User: The target is a PadR N-terminal domain-containing transcription regulator from Cyanobacteriota.

Target sequence: MSTQDLRLTPNQEIILAALQFKRRYGLEILQAIEQSGGKQIGFNSLYPNLKKLEQKGFVKSEWGEEAPEKHTGARRKYYRITGTGAEALETKQLLLKSIAHWTPEPKGA

Starting minibinder sequence: MSARERELLARDIREMVLQDDDREMAWETREDLKNEYRVSLREYRRLKRAGGPRADLEFYERYLDALAVGIEVLEAFIANWDEEHGQ

The two are predicted to dock like this:
């Protein structure tokens, strides 16, 4: 039974967290991170990391609904976490919990 | 954007694209950034005309600057790739 590579860099983890409950376009992802007081990932790192997450299958992109605007506007590209991406994020969270609860075994146990 | 920030952004984008020497990914990413820039510029201009909060305007300005640098780097990569491959 093969194990997927579920490893995440810190920036990839924060981006997945921003997408955990709803799809967002790039500016929205950055806003969610900054407004929440999280570590700013840098505007210059957002899109390279989104592409890497997409290549790993943790995120997929989709075009937003075409607004019935009479004067037009390009549709925004939204990003959505996948089931595999959600698993990767959960695995990291469980690892951190395990580390926090770790204690050494008593002698003679 | 400072010259150091611009150099770091260019390096990050080149590393993304150079990892696979992937013209198609670079072209698609460039088109994504161009679309994001156009929509974001329109929203920025509306916010500025409305006298929106200074912090929001500065956030848009940083975002637009980063997008512009990214587009420039990807355009240079594509042009160089095409020259090397006889396009």
């Amino acid at each position: 039974m093969s194990t997927q590579d579920l490893r995440l860099t810190p920036n990839q983890e924060i981006i997945l967290a921003a997408l955990q409950f709803k799809r967002r376009y790039g500016l929205e992802i950055l806003q969610a991170i900054e407004q929440s007081g999280g570590k700013q990932i840098g505007f210059n790192s957002l899109y390279p990391n989104l592409k890497k997450l997409e290549q790993k299958g943790f995120v997929k992109s989709e075009w937003g609904e075409e607004a019935p605007e009479k004067h037009t506007g390009a549709r925004r590209k939204y990003y959505r976490i996948t089931g595999t991406g959600a698993e990767a994020l959960e695995t990291k969270q469980l690892l951190l919990k395990s580390i926090a609860h770790w204690t050494p075994e008593p002698k003679g146990a | 954007m400072s010259a150091r920030e611009r150099e770091l952004l260019a390096r990050d984008i080149r590393e993304m694209v150079l990892q696979d020497d992937d013209r198609e990914m670079a072209w698609e990413t460039r088109e994504d950034l161009k679309n994001e820039y156009r929509v974001s510029l329109r929203e920025y201009r509306r916010l500025k005309r409305a006298g929106g909060p200074r912090a929001d305007l500065e956030f848009y300005e940083r975002y637009l600057d980063a997008l512009a640098v990214g587009i420039e780097v990807l355009e240079a990569f594509i042009a160089n790739w095409d020259e090397e491959h006889g396009q």

Reply: The structures and binding effects that follow, however plausible, are predicted rather than measured.

User: In the first round, binder Glu36 has a salt bridge to target Arg76. Is Glu36 to Asn something I'd regret ordering, binding-wise?

Reply: Probably; predicted binding gets worse. The binder sits differently, with Asn36 only grazing target Leu96. A shorter, neutral side chain presumably cannot replace the charge pairing with Arg76. The starting sequence remains the working design.

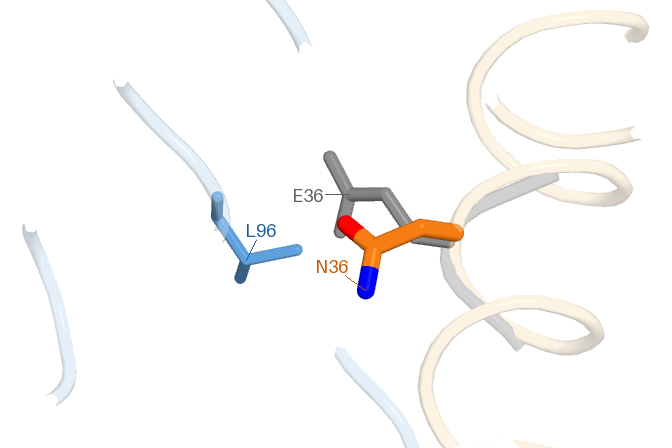
Glu36 to Asn near target Leu96, with the old binder laid onto the new pose; the old side chain is gray, the new one orange and target residues blue. The close-ups each come from a single predicted structure, whose polar contacts are dashed; the discussion ignores those that don't recur across predictions.

User: Binder Asp20 just brushes target Gln55. Might the Asp20 to Arg variant be expected to bind more poorly?

Reply: Yes, much poorer binding is expected, and the binder has no reliable placement. That leaves no contacts to interpret, though arginine may be repelled by nearby target Lys51 and Lys52. Asp20 stays.

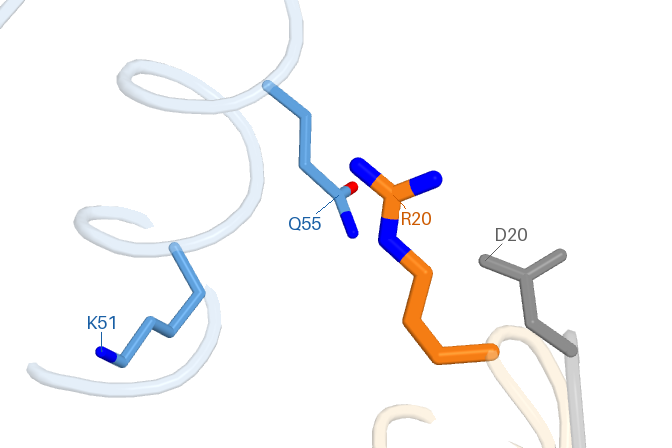
Asp20 to Arg, laid onto the earlier pose, with target Lys51 and Gln55.

User: Binder Asp12 lightly contacts target Asn44, Ser45 and Pro48. State how the Asp12 to Thr substitution alters the interaction.

Reply: The predicted interaction is diminished. Thr12 makes no consistent target contact, binder Met16 leaves target Lys51, and binder Arg62 loses its salt bridge to target Glu34. The acid may help position the binder, and it is kept.

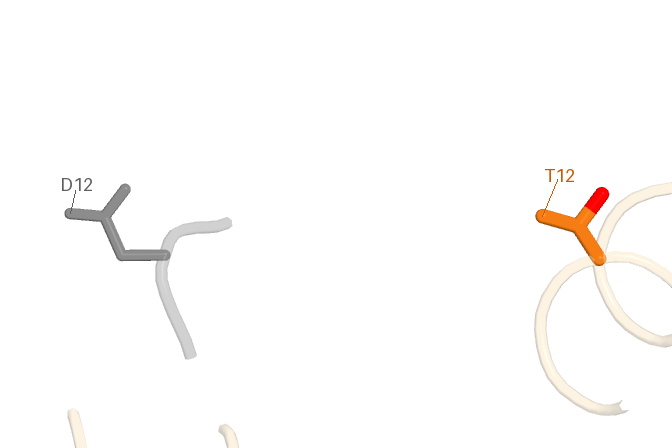
Asp12 to Thr, with the old binder laid onto the new pose and no target residue close enough to draw.

User: Binder Met16 rests against target Pro48 and Lys51. Is it true that Met16 to Lys would leave binding unaffected?

Reply: No, computed binding drops sharply, and no dependable bound arrangement emerges. The likely problem is trading nonpolar packing for a positive charge right beside a target lysine. Met16 stays.

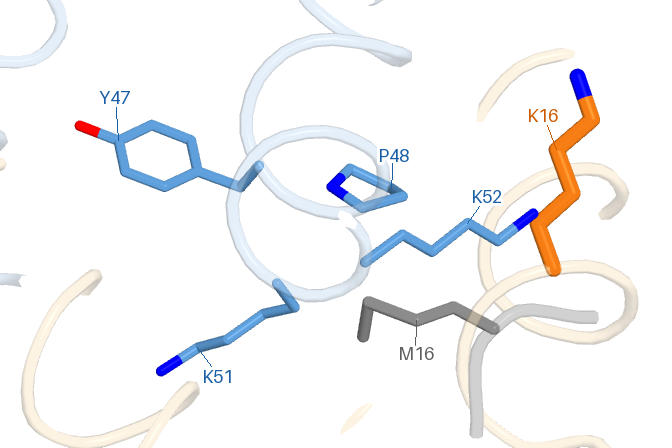
Met16 to Lys, laid onto the earlier pose, with target Tyr47, Pro48, Lys51 and Lys52.

User: Binder Val39, on the second helix, lies against Ala74 and Arg76 in a target loop. Would I regret ordering Val39 to Ile?

Reply: No, it improves predicted binding. Ile39 keeps those contacts and also reaches target Arg75. Its extra carbon probably fills the space against the loop better while preserving valine's branched shape. Ile39 joins the working design.

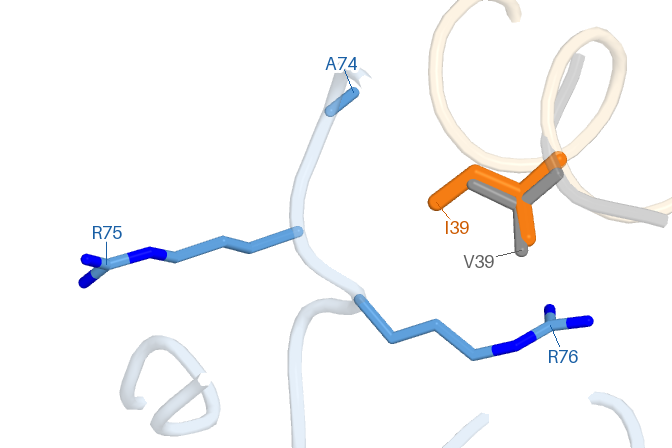
Val39 to Ile, with target Ala74, Arg75 and Arg76.

User: Back at binder Glu36, which pairs with target Arg76, might Glu36 to Met weaken binding?

Reply: Yes, far weaker binding is expected, with no trustworthy position for the binder. Methionine has roughly glutamate's reach but no charge, which suggests that length alone is not enough here. Glu36 is retained.

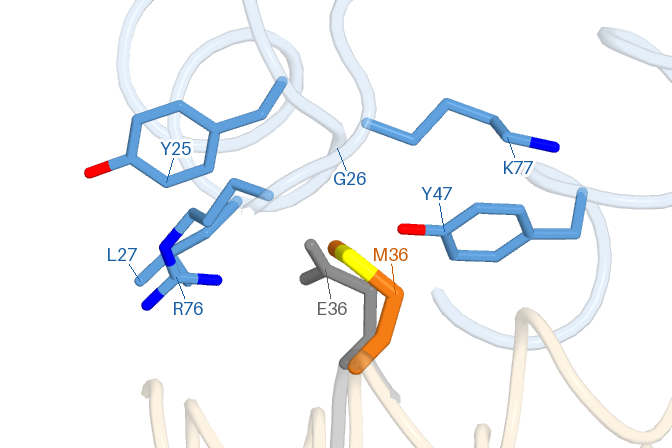
Glu36 to Met, laid onto the earlier pose, with target residues including Tyr47, Arg76 and Lys77.

User: Binder Leu33 touches Tyr47 on a target helix. How does Leu33 to Ile alter the interaction?

Reply: The modelled interaction is enhanced. Ile33 still meets Tyr47, and binder Glu28 gains a salt bridge to target Lys51. Branching closer to the backbone may seat the second helix more favorably. The working design now carries Ile33 and Ile39.

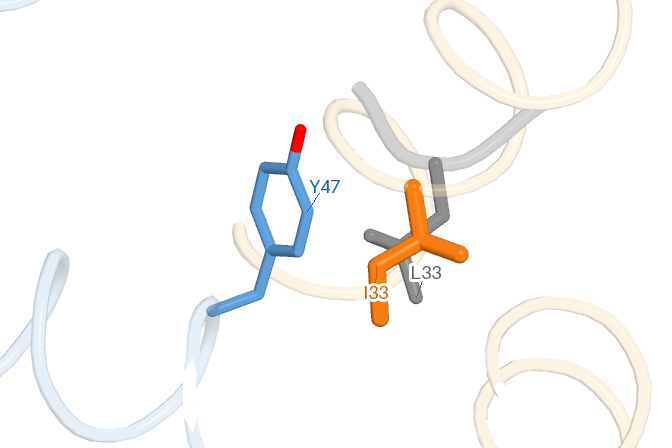
Leu33 to Ile, with target Tyr47.

User: Binder Asp32 forms salt bridges with target Lys51 and Lys77, and also leans on the latter. Would Asp32 to Glu leave binding unaffected?

Reply: No, predicted binding falls steeply. Glu32 keeps the bridges, touches target Tyr47 and hydrogen-bonds to target Tyr79. However, binder Met25 loses target Lys51 and Lys52, and binder Glu28 loses its bridge to Lys51. The longer acid may displace the neighboring stretch of helix, outweighing its local gains. Asp32 stays.

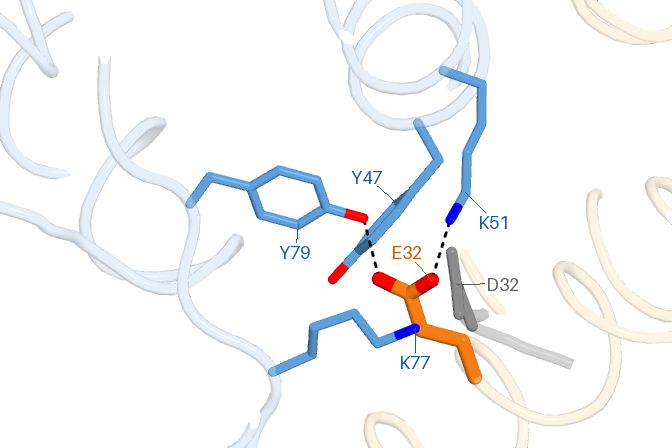
Asp32 to Glu, with target Tyr47, Lys51, Lys77 and Tyr79.

User: Binder Tyr63, on the third helix, nestles among target Leu27, Leu30, Phe43 and Tyr47, hydrogen-bonding to Tyr47 and the Leu27 backbone. Is Tyr63 to Trp an order I'd regret?

Reply: Probably; computed binding gets worse. Tryptophan keeps those neighbors and adds target Gly26 and Leu46, but the hydrogen bonds disappear and binder Phe59 loses target Leu30. More ring surface apparently cannot compensate for the hydroxyl, so Tyr63 remains.

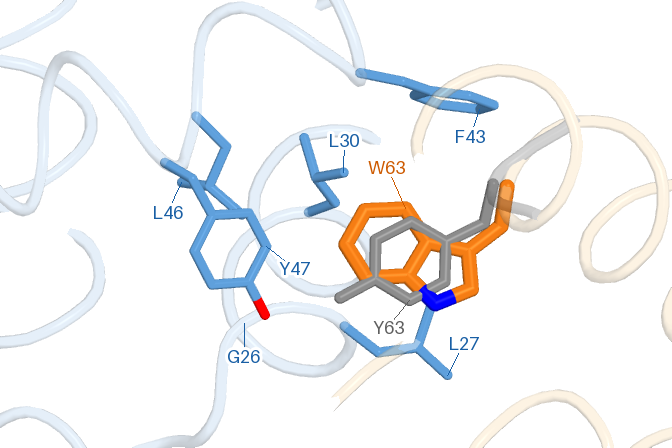
Tyr63 to Trp, with target Gly26, Leu27, Leu30, Phe43, Leu46 and Tyr47.

User: In the working design, binder Asp12 only skims target Asn44. Might the Asp12 to Glu variant bind more poorly?

Reply: No; predicted binding is similar. Glu12 makes a glancing contact with target Ser45. Given the threonine result, negative charge may matter more here than exact length. The working design keeps Asp12.

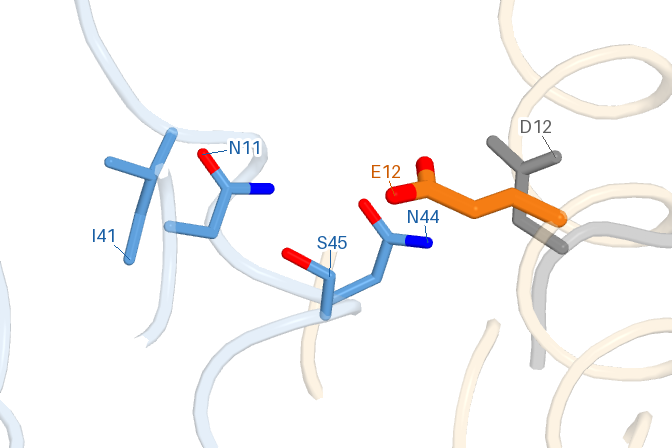
Asp12 to Glu, with target Asn11, Ile41, Asn44 and Ser45.

User: Binder Phe59 covers target Leu27, Leu30, Gln31, Glu34 and Phe43. State what Phe59 to Pro does to the interaction.

Reply: It is greatly diminished in the prediction. Pro59 has no lasting target contact, and binder Arg62 loses its bridge to target Glu34, although binder Ile39 regains a contact with target Arg75 that comes and goes between variants. Removing the ring probably uncovers a hydrophobic patch, and proline may also distort the helix. Phe59 stays.

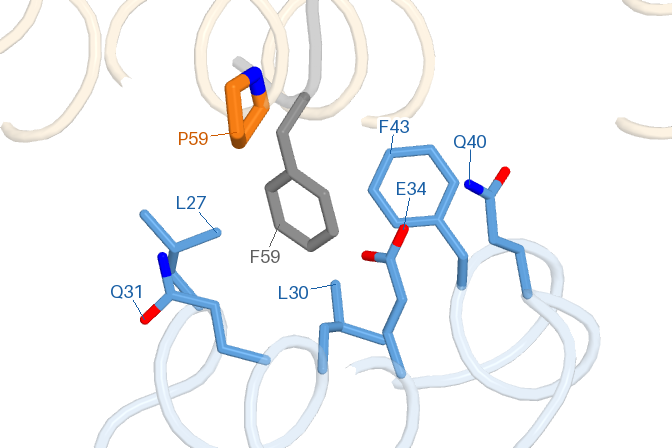
Phe59 to Pro, with target Leu27, Leu30, Gln31, Glu34, Gln40 and Phe43.

User: Binder Arg38 scarcely reaches target Ala74. Is it true that Arg38 to Glu would leave binding unaffected?

Reply: Yes, predicted binding is essentially unaffected. Glu38 makes the same faint contact, while binder Ile39 picks up target Arg75. The position seems peripheral enough to tolerate a charge reversal. The substitution is not carried forward.

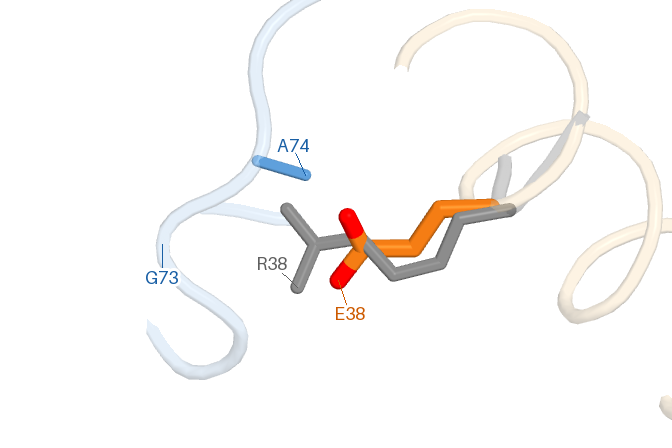
Arg38 to Glu, with target Gly73 and Ala74.

User: This round returns to binder Tyr63, with its ring packing and hydrogen bonds to target Leu27 and Tyr47. Would I regret Tyr63 to Ile?

Reply: Probably; modelled binding gets much worse. Ile63 touches only target Leu27 and Phe43, without hydrogen bonds. Binder Glu36 gains a hydrogen bond to target Tyr47, but binder Ser40 loses its own to target Arg76. Alongside tryptophan, this suggests that both ring and hydroxyl matter. Tyr63 is kept.

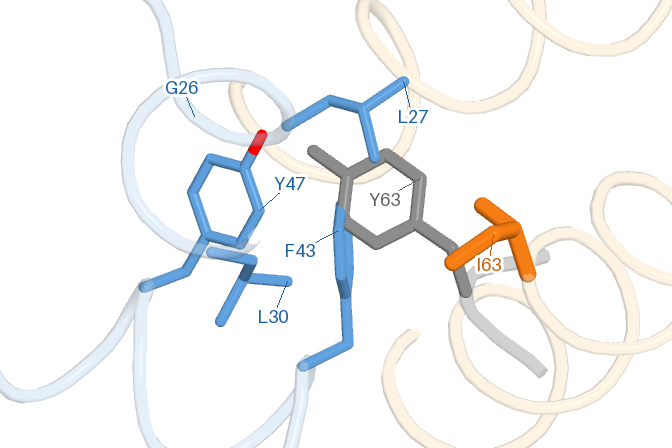
Tyr63 to Ile, with target Gly26, Leu27, Leu30, Phe43 and Tyr47.

User: Binder Glu36 now lies against target Tyr47 as well as bridging to Arg76. Should I expect poorer binding from Glu36 to Phe?

Reply: Yes, far poorer binding is expected, and the binder's placement becomes uncertain. Asparagine, methionine and phenylalanine differ in shape but all lack the negative charge, making the lost salt bridge the likely common cause. Glu36 stays.

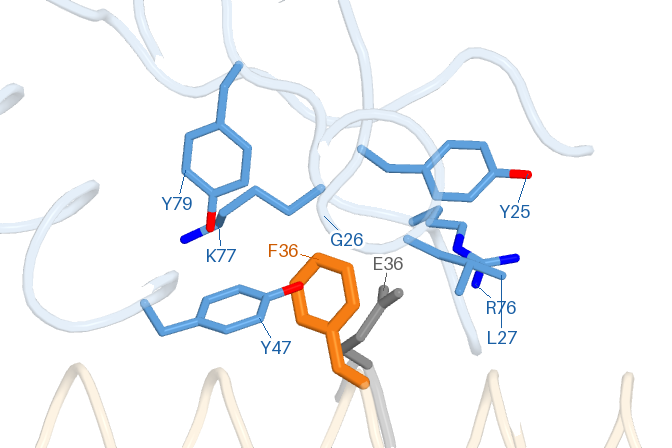
Glu36 to Phe, laid onto the earlier pose, with target residues including Tyr47, Arg76 and Tyr79.

User: Binder Thr29 sits against target Tyr47. How does the Thr29 to Tyr substitution change the interaction?

Reply: The computed interaction is strongly diminished. Tyr29 still contacts Tyr47, but binder Met25 comes away from target Lys51 and Lys52, and binder Glu28 no longer pairs with Lys51. The bulky ring may wedge this end of the helix away from the target. Thr29 remains.

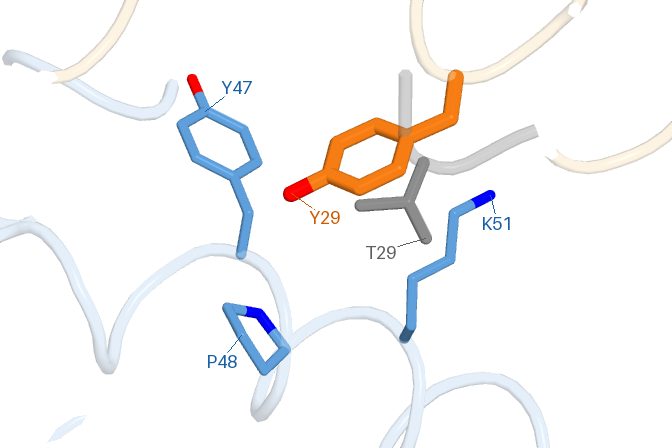
Thr29 to Tyr, with target Tyr47, Pro48 and Lys51.

User: Consider binder Asp32 again, paired with target Lys51 and Lys77. Would binding be the same with Asp32 to Phe?

Reply: No, a large drop is predicted. Phe32 contacts target Tyr47 and Lys77 without salt bridges, and the binder shifts. Binder Ile39 gains target Arg75, but binder Met25, Glu28 and Thr29 lose their links to target Lys52, Lys51 and Tyr47, respectively. A large neutral ring seems ill-suited between lysines, so Asp32 stays.

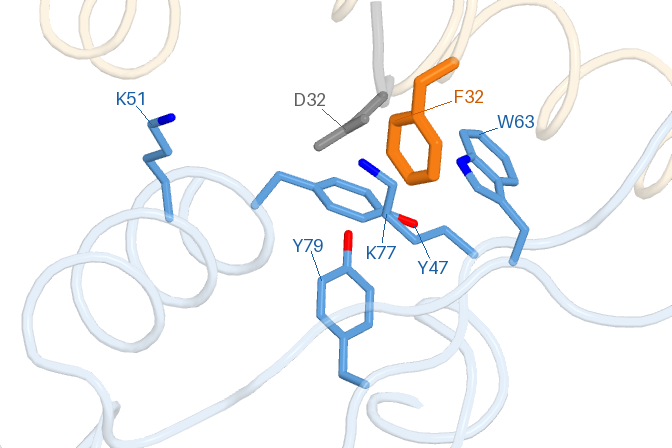
Asp32 to Phe, with target Tyr47, Lys51, Trp63, Lys77 and Tyr79.

User: At that same lysine-bridging binder position, is Asp32 to Trp something I'd regret ordering?

Reply: Probably; predicted binding is far worse. Trp32 meets target Tyr47 and Lys77 but forfeits the bridges. Although binder Ile39 reaches target Arg75, binder Ile33 leaves Tyr47 and binder Tyr63 loses its hydrogen bond to target Leu27. Together with glutamate and phenylalanine, this points to a site that needs a short acid. Asp32 is retained.

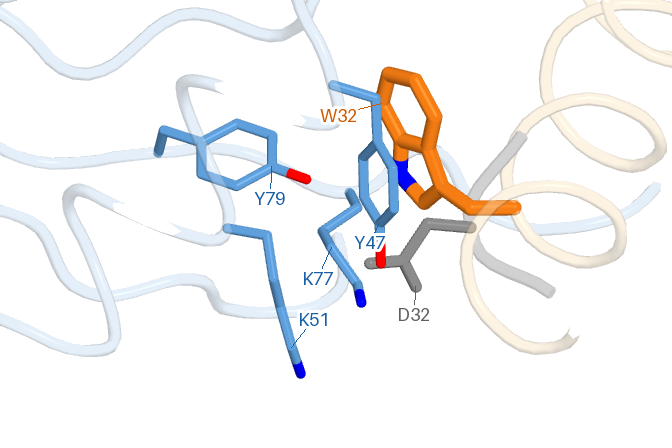
Asp32 to Trp, with target Tyr47, Lys51, Lys77 and Tyr79.

User: Binder Ile13, on the first helix, contacts target Asn44. Might the Ile13 to Leu variant bind more poorly?

Reply: No; it is expected to bind better. Leu13 touches the same Asn44, so the contacts do not explain the gain, though leucine's greater preference for helices could contribute. Leu13 joins Ile33 and Ile39 in the working design.

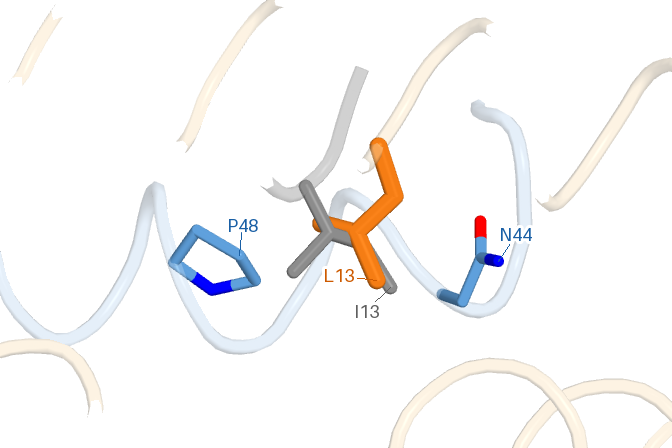
Ile13 to Leu, with target Asn44 and Pro48.

User: Binder Ile33 rests on target Tyr47. Is it true that reverting it, Ile33 to Leu, would leave binding unaffected?

Reply: No, modelled binding drops. Leu33 still meets Tyr47, but binder Thr29 loses target Pro48 and binder Leu67 loses Tyr47. As in the earlier round at this position, isoleucine appears to support its neighbors' contacts. Ile33 stays.

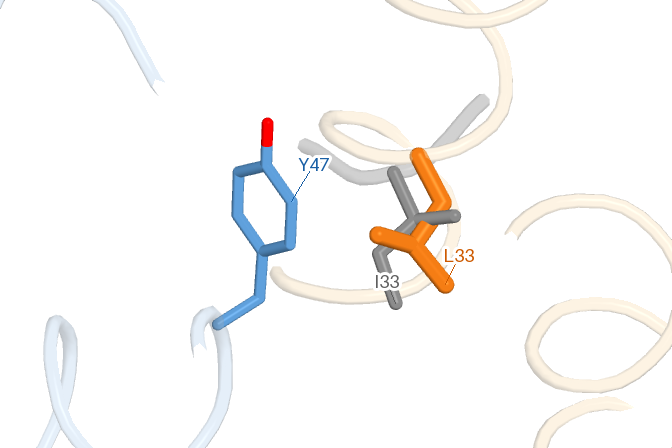
Ile33 to Leu, with target Tyr47.

User: Which design comes out best overall?

Reply: The working design with Ile13 to Leu, Leu33 to Ile and Val39 to Ile. It is predicted to bind far better than the start, and its interface is modelled with confidence.

Final sequence: MSARERELLARDLREMVLQDDDREMAWETREDIKNEYRISLREYRRLKRAGGPRADLEFYERYLDALAVGIEVLEAFIANWDEEHGQ

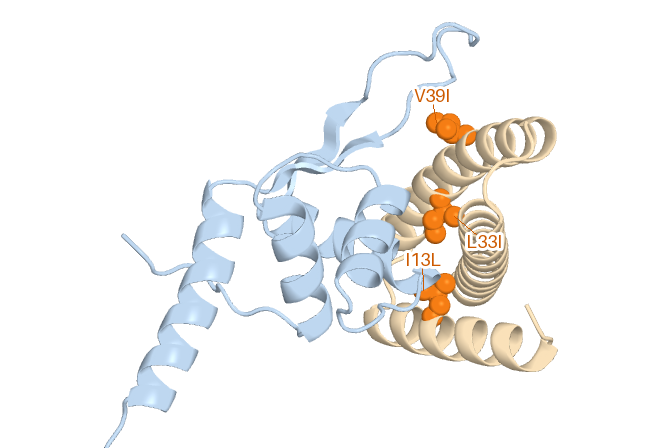
The whole final complex, with the target pale blue, the binder pale orange and side chains that differ from the start as orange spheres.

User: What does this target want from a binder?

Reply: The predictions favor acids on the second helix facing the target's positive charges: a short Asp32 between target Lys51 and Lys77, and Glu36 against target Arg76. Binder Asp20, Glu28 and Glu43 add salt bridges to target Lys52, Lys51 and Arg76, respectively.

On the third helix, they favor aromatic rings over target Leu27, Leu30 and Phe43. Binder Phe59 supplies broad packing, while Tyr63 also hydrogen-bonds to target Tyr47 and the Leu27 backbone. Around these anchors, modest changes in aliphatic shape improve predicted binding: Leu13 beside target Asn44, Ile33 on target Tyr47 and Ile39 against the target loop at Ala74 and Arg76.

Glutamate is tolerated at binder positions 12 and 38, though threonine at 12 is disfavored. The predictions argue against positive charge at 16 or 20, a bulky ring at 29, anything larger than aspartate at 32, neutral residues at 36, proline at 59 and giving up the tyrosine at 63.